The starting design was a 73-residue helical minibinder directed at a bacterial pseudouridine synthase. All structures and outcomes here were computed by structure prediction, and none was checked at the bench.

Target sequence: MARILLFNKPWGILTQFTDRDGRPTLADYVPVPGVHAAGRLDRDSEGLVVLTDDGRLQARLSDPRYGATKTYWVQVEGEPGAAALERLREGVLLRDGPTRPARVEPIAAPPLPPRNPPVRERRRIPTRWLAITLAEGRNRQVRRMTAAVGHPTLRLVRYRVASWTIDGIEPGCHLQIGTV

Starting design: NDPDDDQGQVEASLNKKELKKFRKYMKKFYYYMDKSAKSSSKKNKKKYRRKAYKVAAKNPLPFYREYEKRAAQ

Backbone model:
């Protein structure tokens, strides 16, 4: 049975345990030997990182061939209209090909603490939150998608990976959920 | 440059002839995606999305060059 930890990654943390340049890593937050990240988050993203000692689970969650879905909460600049939302849903042309169909819903501001460091918003430009569910995970994909429709990402939080969420996990904290 | 500006990055890597071709394909891709979004029938939505994807597949320069992992750093 797999050991499974859910870590709510704060901004500025690399999803690895070592770094030659001494940048902050998972080691600063999850002092648990033998686990590895099942999928990465960008350094400037927040939210769910699943850690496990089970290589099969790690592959299933991180390998695009298995199609595990992920839900992101995305604060974007401006107010996406119906056309922008539909482009996100149908497919956006990225440098590495059109994106697969995605679920995209406008949402109320989610129950998140303020980010540290604070989100850099342009003065007097409105922002909106979206929930975006993807079955693929290209490098910086959500950020590239929203930028391509004219609504750059200001804050990105991975809320869910497969059946697991950040519910009940404070930023910088982890929860062990599975052993057998 | 902005790591999240895919169009800007692609265009910066292209010569004048390639840039004309890329802009033509991008315009055509979104023409069909917008038609898909505006269609009321599932059949027409699917038809136009397929046309958009065919346009993207016919423009190999930016996608295949960026998609080829051996050329990436």

The binder sat against the target's stretch from E86 to P98. From its second helix, M26, F29 and Y30 lay against target L93, M33 touched E90 and G91, and D34 paired with R87. From its third helix, Y53 and A56 rested on target P98, while K45 and R49 formed salt bridges with E86 and E90. Near the binder's N-terminus, D4 paired with target R140, and D6 with R95 and R144.

## Mutant 1: V10S+R49G

Predicted binding was far weaker with V10S+R49G than for the starting design. Binder V10, in the first helix, had lain against target R95, and binder R49 had formed a salt bridge with E90. The mutant could not be placed reliably on the target. Glycine removes the charge and tends to destabilize a helix, while serine offers less nonpolar surface than valine, so either mutation could have been responsible.

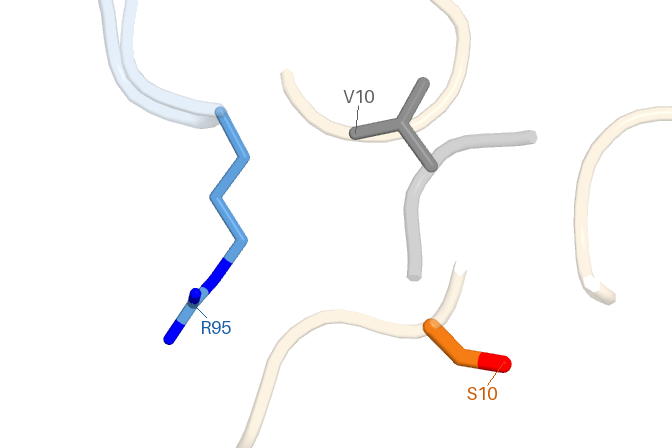
V10S near target R95, overlaid on the earlier pose, with the old side chain in gray, the new one in orange and target residues in blue. Only one of the repeated predictions is pictured each time, with dashes for its possible hydrogen bonds; a bond that most other predictions lack is treated as absent in the text.

## Mutant 2: D6G

D6G was predicted to be strongly deleterious. Binder D6, in the first helix, had touched target L94, formed salt bridges with R95 and R144, and hydrogen-bonded to the R95 backbone. With glycine there, no dependable binding mode emerged. The carboxylate probably anchored this end of the binder among the target's arginines, despite the like charge of target D96 nearby.

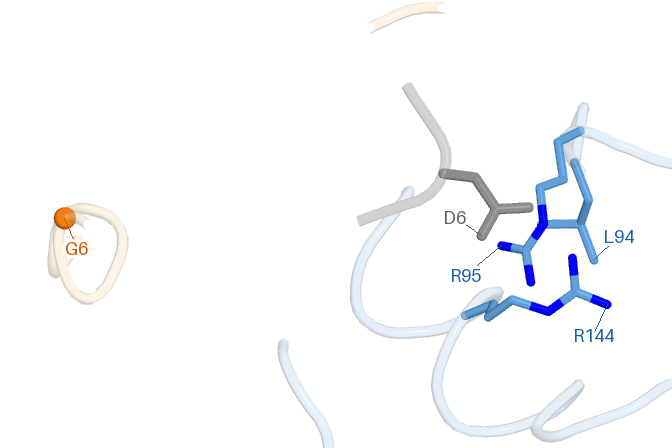
D6G overlaid on the earlier pose, with target L94, R95 and R144.

## Mutant 3: Q9E+M33L

Computed binding went down with Q9E+M33L. Binder Q9 had only grazed target R95, whereas glutamate formed a salt bridge with it. In the second helix, M33 had lain across target E90 and G91; leucine touched R87 and E90 but left G91. Binder R70 also gained a contact with target R100. A flexible methionine may fit the surface at G91 better than a branched leucine, although neither mutation was tested alone.

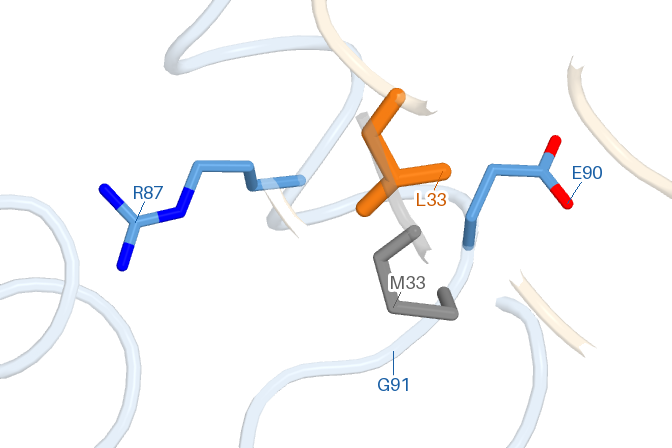
M33L beside target R87, E90 and G91.

## Mutant 4: A56Y+E66K

A56Y+E66K was predicted to boost binding greatly, and it became the best design so far. In the third helix, alanine 56 had touched only target P98, while tyrosine spread over L93, G97 and P98. Binder position 66 made no lasting contact as either glutamate or lysine.

The binder also shifted on the target. Its Y30 reached V92, A37 reached E90, and R49 added a hydrogen bond to the E90 backbone, while D6 lost touch with L94. Wider coverage of the nonpolar patch may have helped, but the gain could also have come from the charge reversal at position 66 or from the new pose.

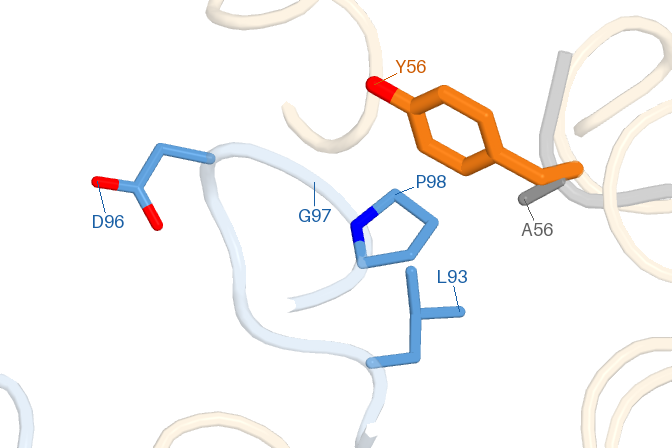
A56Y with target L93, D96, G97 and P98.

## Mutant 5: V10H+R49M

Predicted affinity was much lower for V10H+R49M than for the best design so far. Binder V10 no longer had a stable contact in the shifted pose, but R49 held target E90 through both its side chain and its backbone. The mutant had no convincing placement. Methionine keeps much of arginine's length without its charge or hydrogen-bond donors, which makes position 49 the likelier cause. As in mutant 1, however, position 10 changed too.

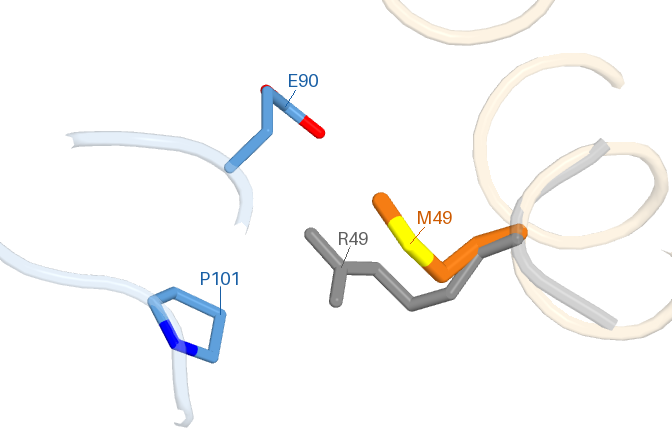
R49M overlaid on the earlier pose, with target E90 and P101.

## Mutant 6: M33T+Y53F

M33T+Y53F was predicted to diminish binding sharply. Threonine 33 only brushed target E90 and G91, where methionine had packed, whereas phenylalanine 53 kept the tyrosine's contact with P98. Binder Y30 gained a hydrogen bond to R87 but lost V92. The contacts point toward position 33, where a short, branched residue again seemed a poor substitute, though a role for the Y53 hydroxyl could not be excluded.

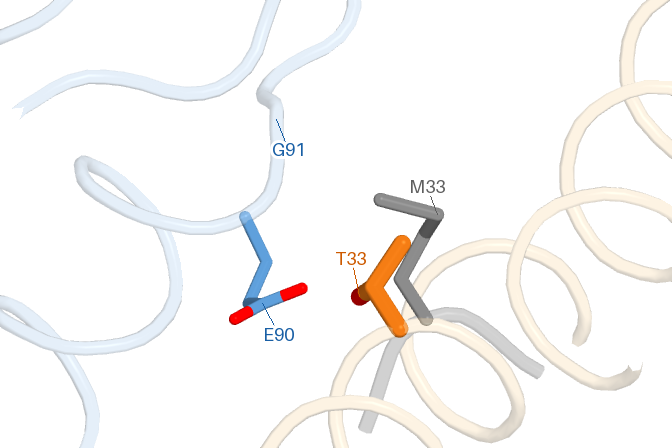
M33T next to target E90 and G91.

## Mutant 7: F29I

With F29I, computed binding dropped steeply. Binder F29, in the second helix, had spanned target L93 and P98, but isoleucine reached only L93. Its neighbors loosened too: Y30 lost V92 and its hydrogen bond to the L93 backbone, and M33 lost E90. A new hydrogen bond from binder Q9 to R95 did not compensate. The broad aromatic ring probably helped seat the whole helix, which hydrophobicity alone could not do.

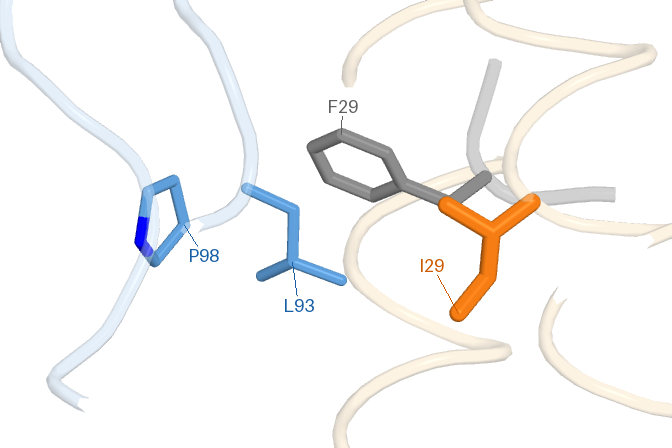
F29I with target L93 and P98.

## Mutant 8: D2E+Y30W

Predicted binding was much weaker for D2E+Y30W. Binder D2, in the N-terminal loop, had skimmed target A147 and P152, and glutamate held no contact there. Tryptophan 30 still lay against R87 and V92 but lacked the tyrosine's hydrogen bond to the L93 backbone. Binder Q9 and Y67 picked up contacts with R95. The missing backbone bond is the more plausible cause, since an indole cannot place a donor where tyrosine places its hydroxyl, but the two mutations were not separated.

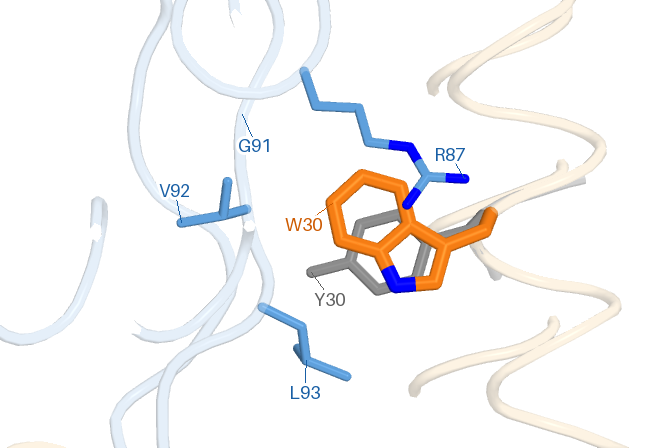
Y30W among target R87, G91, V92 and L93.

## Mutant 9: D6S

D6S sent computed binding far down. In the best design so far, binder D6 touched target R95 and R144, with a hydrogen bond to the backbone of the first and a salt bridge to the second. The serine mutant found no reliable pose. As glycine had also fared badly, a small polar group was apparently not enough, and the site probably needed aspartate's charge and reach.

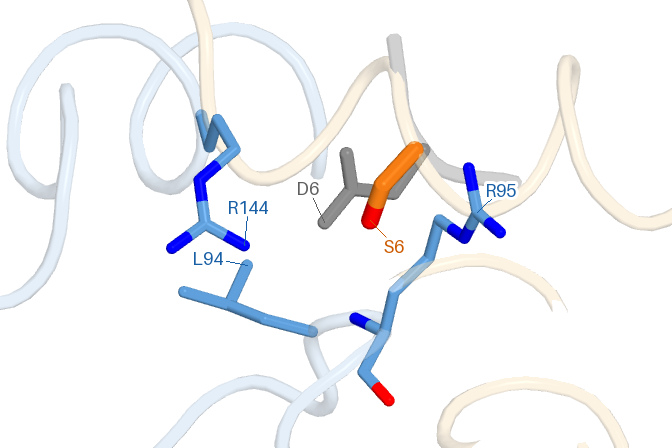
D6S overlaid on the earlier pose, with target L94, R95 and R144.

## Mutant 10: A71K

A71K was predicted to be highly deleterious. Binder A71 sat in the C-terminal loop without a persistent target contact, yet the lysine mutant could not be placed with any certainty. The contacts do not explain this, though repulsion from the arginine-rich target surface is one possibility.

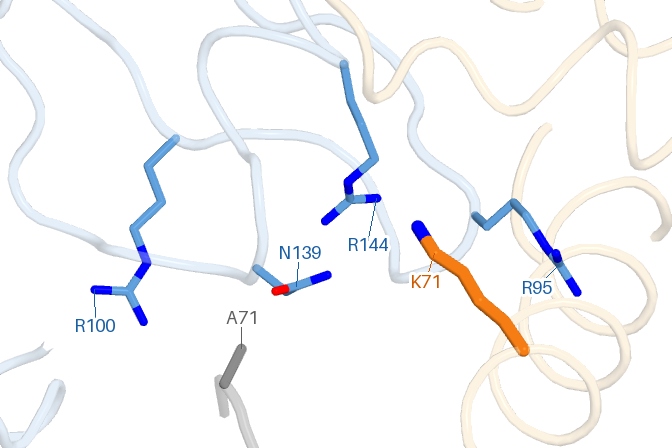
A71K overlaid on the earlier pose, with target R95, R100, N139 and R144.

## Mutant 11: D6Y+Y25I

Predicted affinity fell a long way with D6Y+Y25I. Tyrosine 6 still leaned on target R95 but gave up the backbone hydrogen bond and all contact with R144. Binder position 25, in the second helix, stayed off the target before and after. A salt bridge appeared between binder E68 and R95 without rescuing the design. Y25I may have contributed, but the result fitted the other replacements of D6, all of which removed the carboxylate.

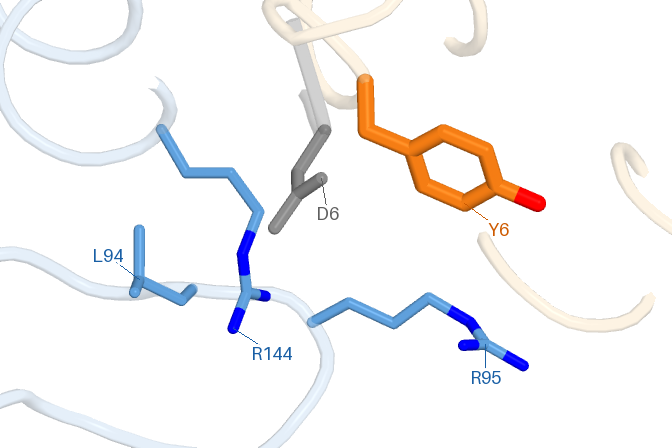
D6Y beside target L94, R95 and R144.

## Mutant 12: P60A

Predicted binding was stronger with P60A, which was carried forward as the best design so far. Binder P60, in the third helix, had made no regular contact, and alanine only grazed target L93. So light a touch hardly explains the gain. Alanine restores the backbone NH that proline lacks, and may have let the helix settle more comfortably.

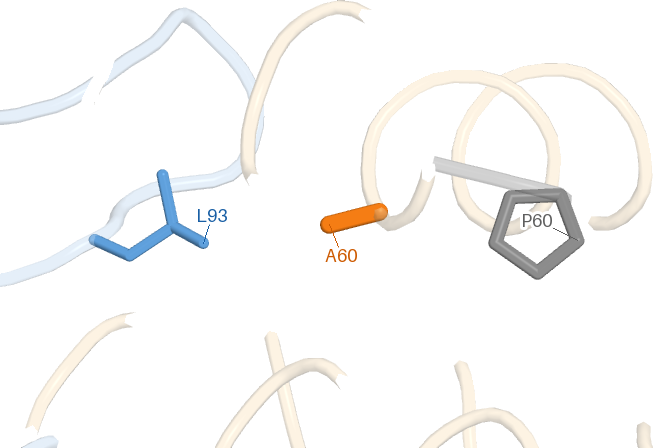
P60A near target L93, with the old binder overlaid on the new pose.

## Mutant 13: Q9N+Y64E

Q9N+Y64E was predicted to diminish binding severely. Binder Q9 had no stable contact at this stage, while Y64, in the third helix, lay against target R95. The mutant yielded no trustworthy pose. Glutamate might seem a natural partner for arginine, but the result suggests that a flat ring suited this spot better. Asparagine, a poor helix former, could also have disturbed the first helix.

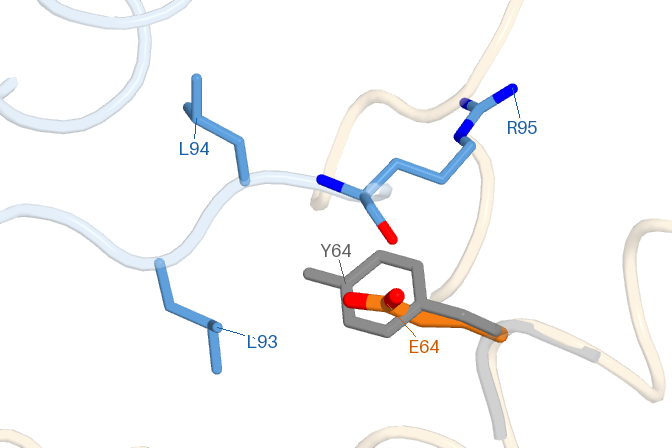
Y64E overlaid on the earlier pose, with target L93, L94 and R95.

## Mutant 14: Y56A+E68P

Y56A+E68P was predicted to be beneficial and became the best design so far. Back as alanine, binder position 56 kept target L93 and P98 but lost G97. Loop position 68 only brushed R95, whether as glutamate or proline. Meanwhile, binder F29 regained V92, and L61 came against L93 and R95.

The smaller side chain may have made room for these neighbors, or proline may have stiffened the loop. Either way, the tyrosine from mutant 4 was dispensable in this background.

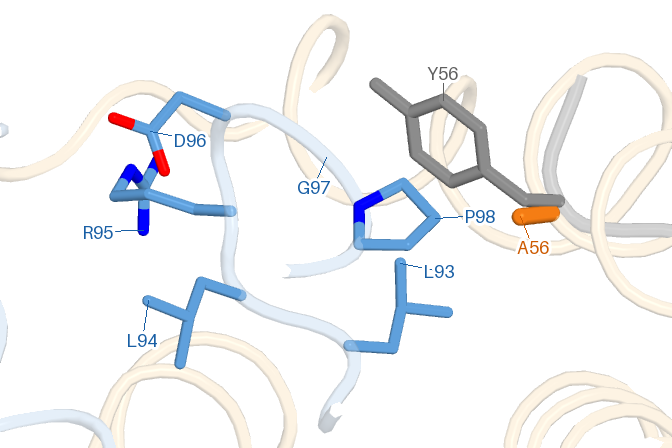
Y56A with the target stretch from L93 to P98.

## Mutant 15: D34N

D34N was predicted to be neutral and was not kept. Binder D34, in the second helix, had formed a salt bridge with target R87, whereas asparagine merely grazed E90. The salt bridge between binder R49 and E90 also disappeared. Both ion pairs may have been worth little here, as is common when charges are exposed to water.

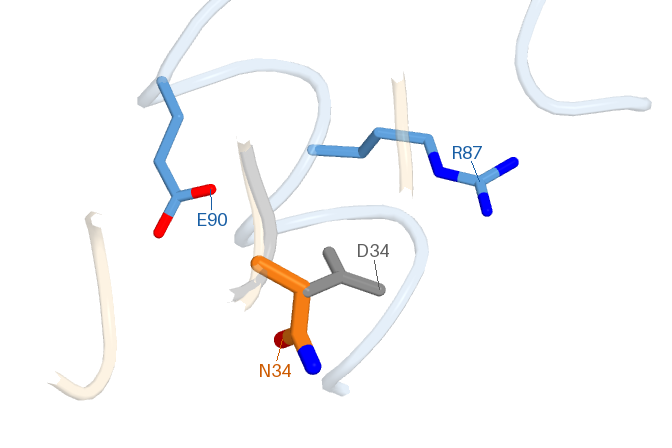
D34N near target R87 and E90.

## The final design

The best design overall was mutant 14, whose predicted binding was far stronger than that of the starting design and whose interface was modelled with confidence. It carried P60A+E66K+E68P, with position 56 returned to alanine.

Final design: NDPDDDQGQVEASLNKKELKKFRKYMKKFYYYMDKSAKSSSKKNKKKYRRKAYKVAAKNALPFYRKYPKRAAQ

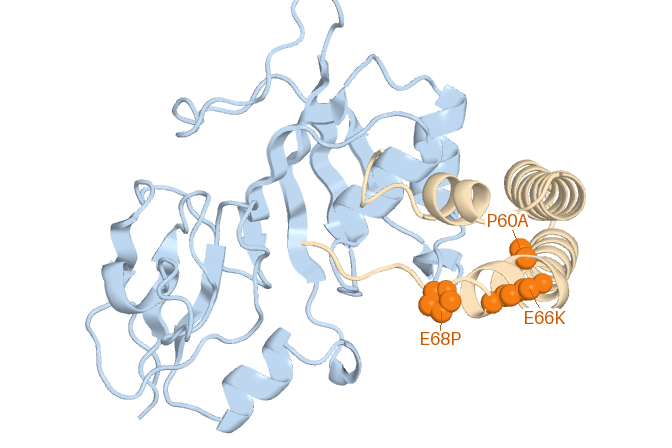
The whole final complex, with the target in pale blue, the binder in pale orange and side chains that differ from the start as orange spheres.

## What the target wants

The predictions favored nonpolar coverage of target V92, L93 and P98, centered on an aromatic ring at binder position 29 and supported by M26, Y53, A56 and L61. They also favored aspartate at position 6, reaching target R144 and the R95 backbone, and alanine over proline at position 60.

On evidence from paired mutations only, they favored tyrosine at 30 for the L93 backbone, methionine at 33 over E90 and G91, arginine at 49 for the E90 backbone, and tyrosine at 64 against R95. The charge at position 34 appeared optional, and position 56 did not need bulk.

The changes to avoid, by these predictions, were removing the carboxylate at 6, putting branched side chains at 29 or 33, and placing lysine at 71. Extra salt bridges to target R95 did not make up for losses elsewhere.